# Editing a nanobody against BolA

The target is the bacterial cell division protein BolA, and the binder is a nanobody of 121 residues.

Target sequence: MQVENVKALIDQAIAGCDVEVTIDGSHVHLIVVSKAFEGLNAVKRQQLVYGALNDVIASGEIHAVHMKTYTPAERPSQA

Starting design: QVQLVESGGGSVQAGGSLRLSCAASGYTSNILLMAWFRQAPGKGDERVAVINLFNGITNYADSVKGRFTISQDNAKNTVYLQMNSLKPEDTALYYCASISVLPSGEFDHNWGQGTQVTVSS

This is the structural model for those sequences.
């Protein structure tokens, strides 16, 4: 499982997102910034991200996802 | 713990149809996905179909697209696999899986015992 594959899955599922992906073995760490999260609570945001990854989660390629989700207004200022 | 019970397997002639059911019980509130896998003799496991219980999005293996349909009932504790236009190559032990999300963000897979499908030419 490679970073660009995960990024492409997220980009296809969540329009207009800015995503950072780090992979540590079978664990995927995501920072996702998108207007699609506006008005959504944490659970709803998680479900959008999981929805992009259903197939690779089911196949066992990914054993864990650790995510931080933001709207553009919520985005942390540091890199 | 999640318990999974499959049903609906059997023998059918090529070109026929079968519908498999998988009922989930136990601690089901954190199930994200349910899936059908199959294992043919001498082969590894193949992921056949996946459904996200939250939003209903489905994914299929290329080998079954257009022939198999995964679905869920309104209670979302039972999923089905409608198998049409069956081929001898579809002969396998079909088993259900549930994929739960743990508080840590890790995924926990639970497996049923499976139901045999045999397709004769």

Residues are numbered sequentially along each chain, without an antibody numbering scheme. All structures and binding outcomes here are model predictions, and experiments might show something different.

The starting nanobody sits across a helical face of BolA and a neighboring strand. From CDR1, Leu32 rests on target Tyr50, while Leu33 meets target Asn54, Ile57 and Ala58. CDR2 also lies along the helical face, and framework Arg47 forms a salt bridge with target Asp55. CDR3 reaches from target Tyr50 to the strand carrying Ala64, Val65 and His66.

Each variant is made from, and compared with, the parent sequence, meaning the best design so far.

## L32F, F54Y and N59H

What do these three edits do to the strength of the complex?

Result: They are predicted to weaken it.

In the parent, binder Leu32, Phe54 and Asn59 touch target Tyr50, Gln47 and Asp55, respectively. All three side chains grow, which could crowd the interface. However, the variant cannot be placed on the target with confidence, and no single edit can be blamed from this comparison.

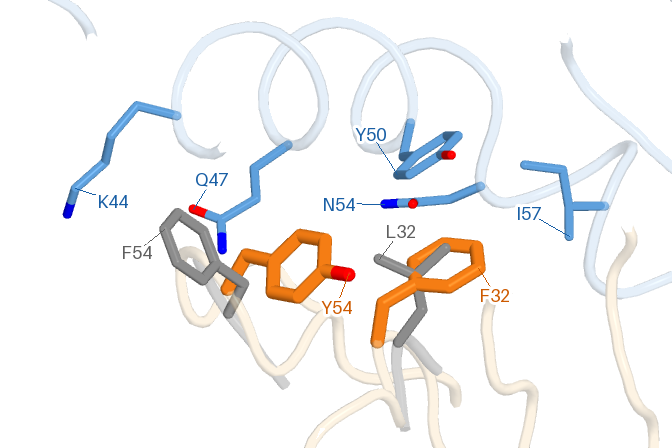
L32F and F54Y near target Gln47, Tyr50 and Asn54, with old side chains in gray, new ones in orange and target residues in blue. Only one of the repeated predictions is pictured each time, with dashes for its possible hydrogen bonds; the text counts only contacts that most of the models share.

## F107V

Is the F107V variant's binding stronger or weaker?

Result: Weaker, by prediction.

Binder Phe107, in CDR3, nestles against target Tyr50, Ile57, Ile62, His63, Ala64 and Val65, and forms a backbone hydrogen bond with His63. Valine is also hydrophobic, but probably too short to span this largely nonpolar patch. No reliable binding arrangement emerges for the variant.

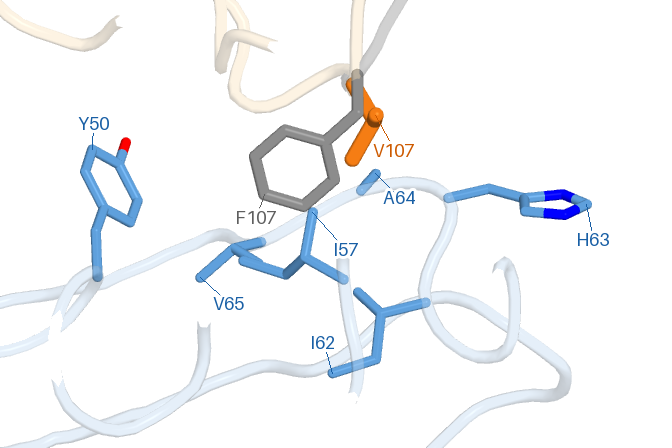
F107V beside target Tyr50, Ile57 and Ile62 through Val65.

## L32S

Is L32S an improvement or a regression from the parent sequence?

Result: A regression in modelled binding.

Serine replaces the leucine resting on target Tyr50 with a small polar side chain. A hydroxyl may be a poor fit in these surroundings, but the variant's position on BolA is too uncertain to confirm that.

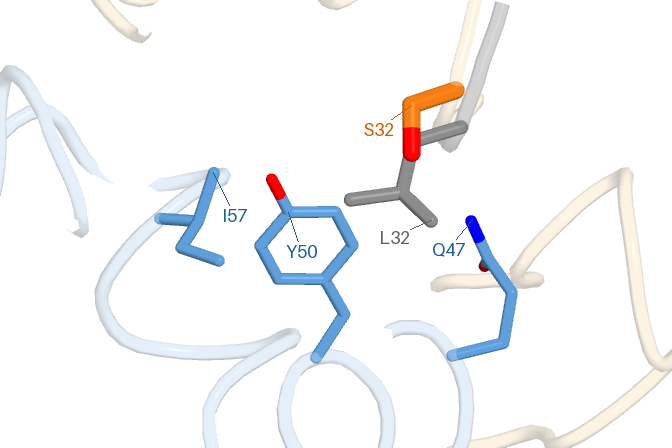
L32S near target Gln47, Tyr50 and Ile57.

## L33I, N59G and S104A

Are these edits together likely to harm binding?

Result: Yes, they are predicted to be harmful.

Isoleucine shifts the branch point of binder Leu33, which lies against target Asn54, Ile57 and Ala58. Glycine removes the side chain that meets target Asp55. Alanine drops the hydroxyl of binder Ser104, which has a backbone hydrogen bond with target His66. With three edits and no dependable model of the complex, the cause remains open.

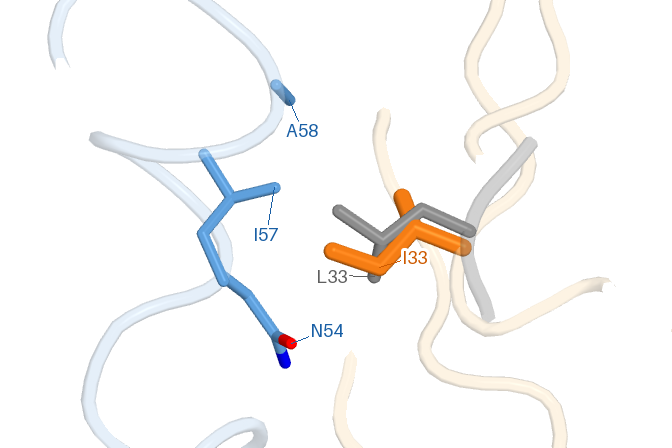
L33I beside target Asn54, Ile57 and Ala58.

## F107M

What does F107M do to the strength of the complex?

Result: It weakens the computed complex.

Methionine has more reach than valine, yet this variant also lacks a trustworthy docked position. A flexible chain probably cannot reproduce the broad, rigid surface that phenylalanine presents to target Tyr50 and its neighbors.

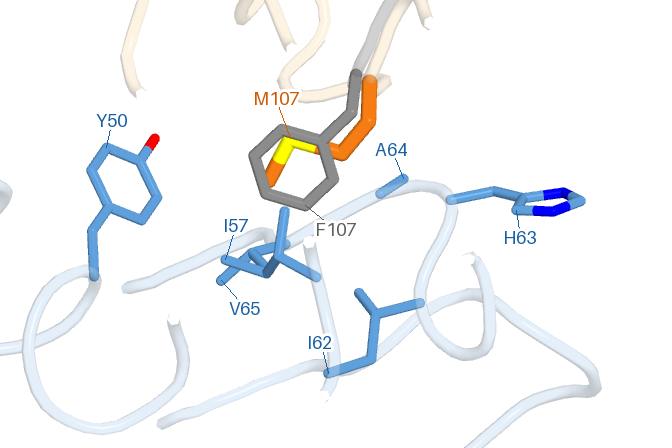
F107M with target Tyr50, Ile57, Ile62 and Val65.

## L32F

With L32F alone, is binding stronger or weaker?

Result: It is expected to be weaker.

An aromatic ring beside target Tyr50 could in principle stack with it, but the model finds no convincing fit. The ring may be too bulky here. This edit is enough to cause a setback alone, so the earlier combination says little about F54Y or N59H.

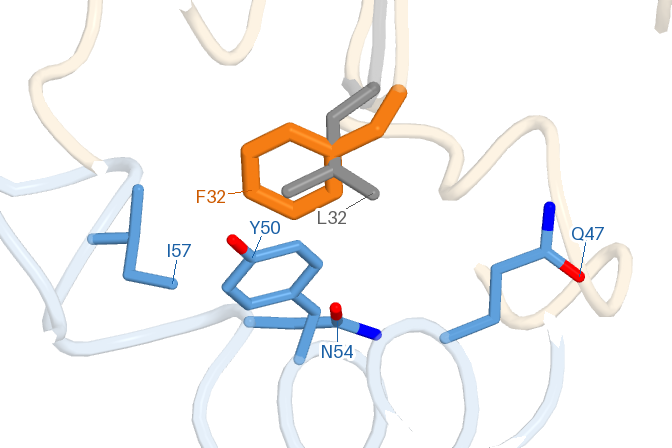
L32F near target Gln47, Tyr50, Asn54 and Ile57.

## F107I

Does F107I improve on the parent sequence or regress?

Result: It is a large regression in predicted binding.

The parent's ring contacts give way to an uncertain placement. Isoleucine is strongly hydrophobic, so greasiness alone seems insufficient. It branches close to the backbone and has no flat face to lay against the target patch.

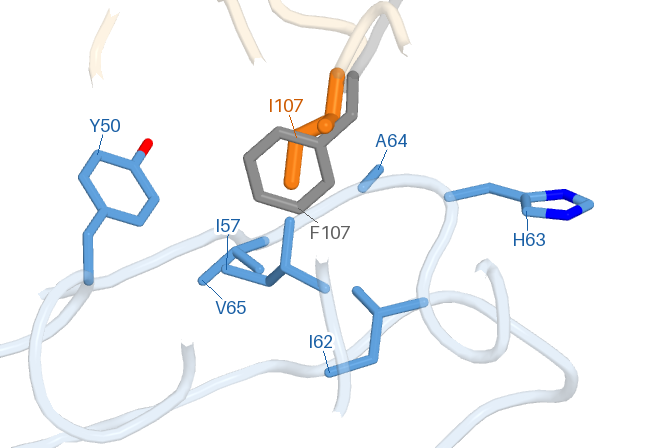
F107I beside target Tyr50, Ile57, Ile62 and Ala64.

## F107T

Is F107T likely to harm binding?

Result: Yes, the predicted harm is large.

Threonine is short and brings a hydroxyl to the mostly nonpolar site around target Ile57, Ile62 and Val65. Again there is no reliable bound structure. What these replacements share is the loss of the ring, which suggests that its size and shape matter. The starting design remains the parent sequence.

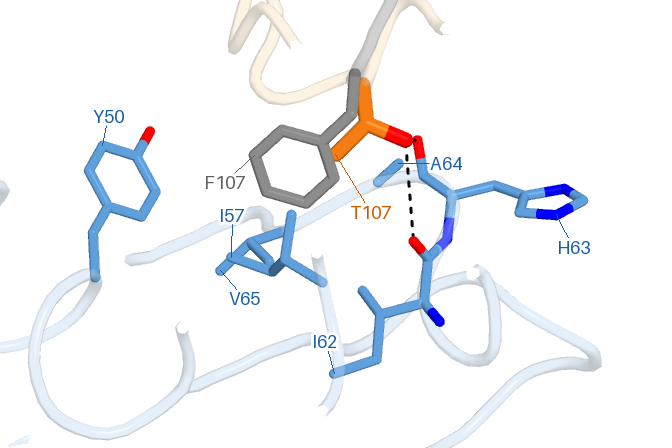
F107T with target Tyr50, Ile57, Ile62 and Val65.

## G105Y

What does G105Y do to the strength of the complex?

Result: It is predicted to strengthen it.

Binder Gly105 pairs with target Val65 through a backbone hydrogen bond. Tyrosine keeps that bond and lays a ring against target His66, plausibly using surface that glycine cannot reach. Elsewhere, binder His109 gains a hydrogen bond to the backbone of target Ala58. G105Y is carried forward.

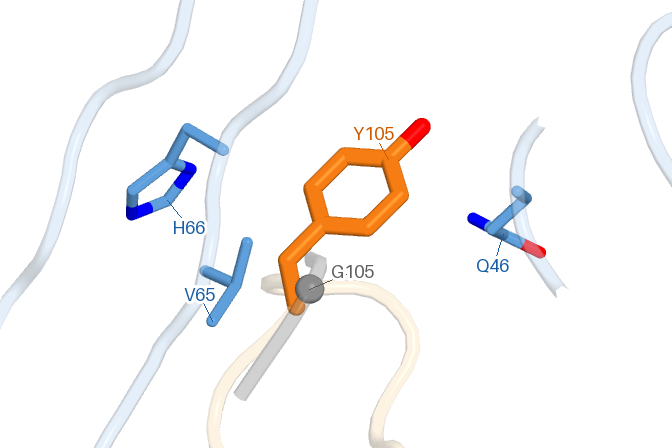
G105Y near target Gln46, Val65 and His66.

## N55G, S104A and F107I

Do these three edits make binding stronger or weaker?

Result: Much weaker, according to the prediction.

In the parent, binder Asn55 only grazes target Gln47, and Ser104 only grazes target His66. Phe107 still makes its extensive contacts. The variant has no credible placement, and losing the ring is the likeliest cause, since F107I alone is also very costly on the starting design. The other edits cannot be judged separately.

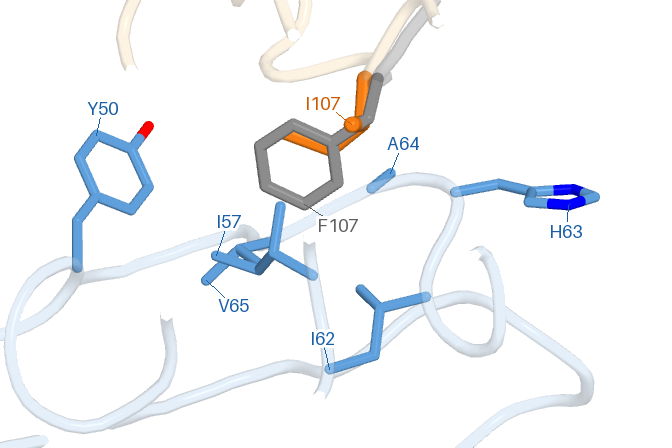
F107I amid target Tyr50, Ile57 and Ile62 through Val65.

## N52T, N55V and D108R

Is this variant an improvement or a regression from the parent sequence?

Result: An improvement in computed binding.

In CDR2, Thr52 retains asparagine's hydrogen bond to target Asn54 and now packs against target Gly51, whose lack of a side chain allows a close approach. Val55 settles against target Gln47, which asparagine only brushes. Position 108 has no lasting target contact with either charge.

The surrounding contacts shift too. Binder Val50 gains target Asn54, while the binder's own Ile57 meets target Gly51 and forms a backbone hydrogen bond with Asn54. Binder Phe54 leaves target Gln47, binder Val101 leaves target Tyr50, and binder Tyr105 loses its bond to target Val65.

A closer CDR2 fit may outweigh those losses, though this variant cannot divide the credit. All three edits are carried forward.

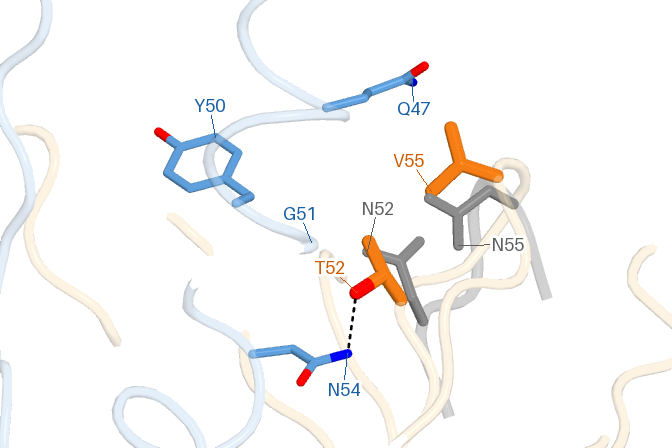
N52T and N55V beside target Gln47, Tyr50, Gly51 and Asn54.

## L32G

Is L32G likely to harm binding?

Result: No, it is predicted to help.

Glycine gives up leucine's contact with target Tyr50, but binder Thr52 and Val101 both gain contact with that ring. Removing the side chain may let neighboring loops close in, or give CDR1 useful backbone freedom. Serine's earlier setback cautions against assuming that any small residue will do, although that variant has a different parent. L32G is carried forward.

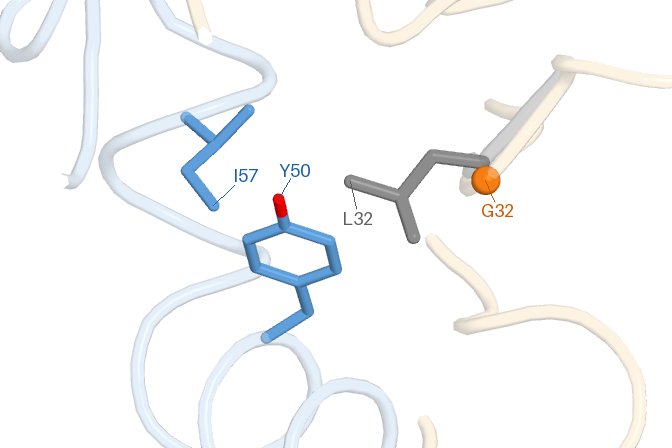
L32G near target Tyr50 and Ile57.

## T52N

What does restoring asparagine at binder position 52 do to the strength of the complex?

Result: It greatly weakens the modelled complex.

Thr52 fits against target Tyr50 and Gly51 while hydrogen bonding to Asn54. Asparagine loses the bond and only skims these residues and target Gln47. This reversal isolates threonine's value in the current parent, probably because its compact side chain offers both a methyl for packing and a hydroxyl for bonding.

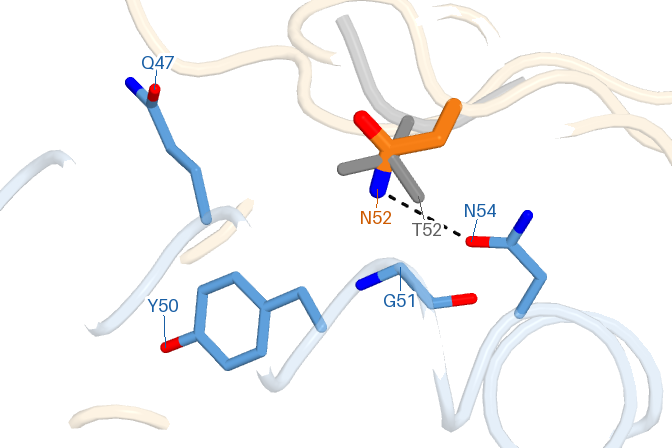
T52N with target Gln47, Tyr50, Gly51 and Asn54.

## V55A

Is the V55A variant's binding stronger or weaker?

Result: The prediction is weaker.

Binder Val55 now touches both target Lys44 and Gln47, whereas alanine keeps only Gln47. Although these target residues have charged or polar tips, their carbon stems offer nonpolar surface. Valine probably has the reach to cover both.

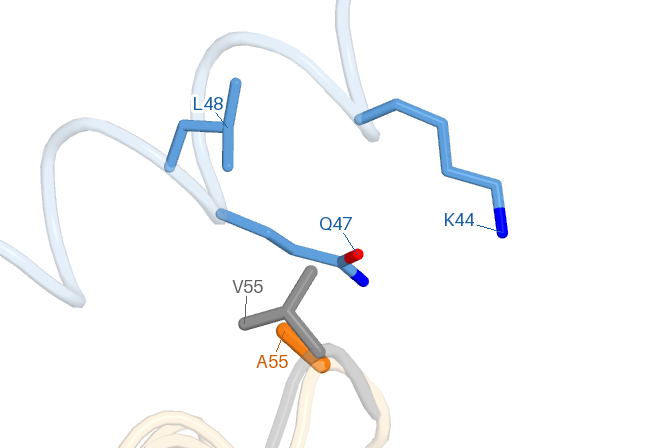
V55A beside target Lys44, Gln47 and Leu48.

## V101F

Is V101F an improvement or a regression from the parent sequence?

Result: A large regression in expected binding.

Phenylalanine still touches target Tyr50, as valine does. However, binder Thr52 loses Tyr50, and binder Glu106 loses target His27. The larger ring seems to preserve its own contact while displacing others.

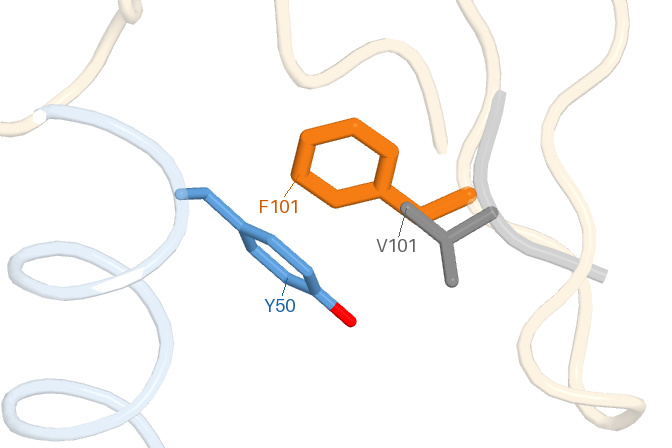
V101F beside target Tyr50.

## S104L

Is S104L likely to harm binding?

Result: Yes, the model predicts harm.

Leucine, like serine, scarcely reaches target His66. Meanwhile, binder Asn59 loses target Asp55, binder Tyr105 loses target His66, and binder Glu106 loses target His27. The added bulk may shift CDR3, but the local contacts do not explain these wider losses.

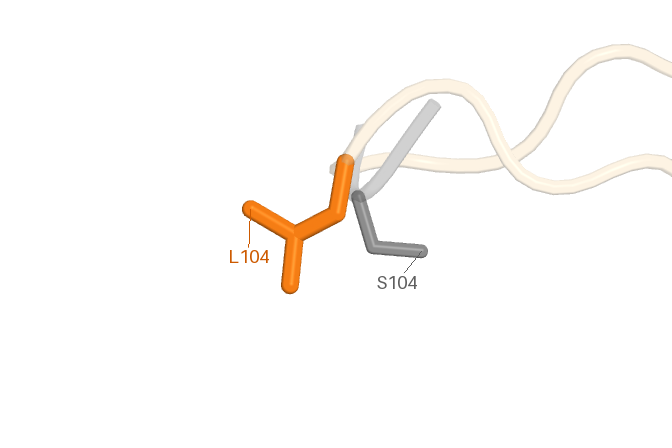
S104L, with no target residue close enough to be drawn.

## The final design

The best design overall carries L32G, N52T, N55V, G105Y and D108R. Its interface is modelled with confidence, and its predicted binding is far better than that of the starting design.

Final sequence: QVQLVESGGGSVQAGGSLRLSCAASGYTSNIGLMAWFRQAPGKGDERVAVITLFVGITNYADSVKGRFTISQDNAKNTVYLQMNSLKPEDTALYYCASISVLPSYEFRHNWGQGTQVTVSS

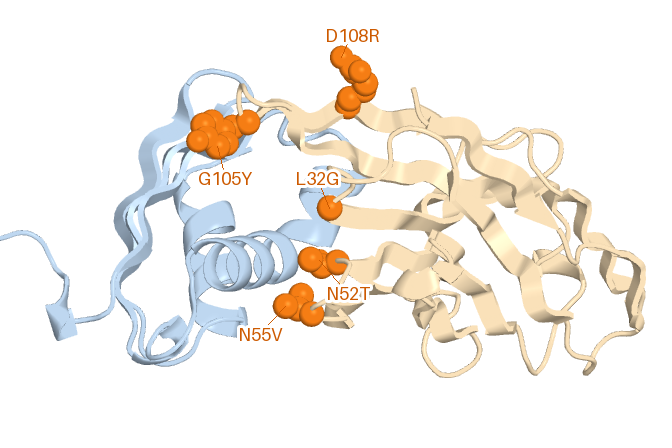
The whole final complex, with BolA in pale blue, the nanobody in pale orange and side chains that differ from the start as orange spheres.

## What BolA wants from a binder

The predictions favor phenylalanine at binder position 107, covering the patch formed by target Tyr50, Ile57 and Ile62 through Val65. Nearby, they favor tyrosine at binder position 105, against target His66.

Along the helical face, they favor compact, branched side chains. Binder Thr52 combines packing on target Tyr50 and Gly51 with a hydrogen bond to Asn54, binder Val55 spans target Lys44 and Gln47, and binder Val101 rests on target Tyr50. Glycine is preferred at binder position 32 once the other retained edits are present. The salt bridge from binder Arg47 to target Asp55 appears in both the starting and final designs, but its importance is untested, as is the separate effect of binder Arg108.

The predictions argue against trading binder Phe107 for a nonaromatic residue, shortening Val55 or returning position 52 to asparagine. They also discourage serine at binder position 32 and added bulk at 32, 101 or 104. Around target Tyr50 especially, they favor side chains that leave room for their neighbors to make contact.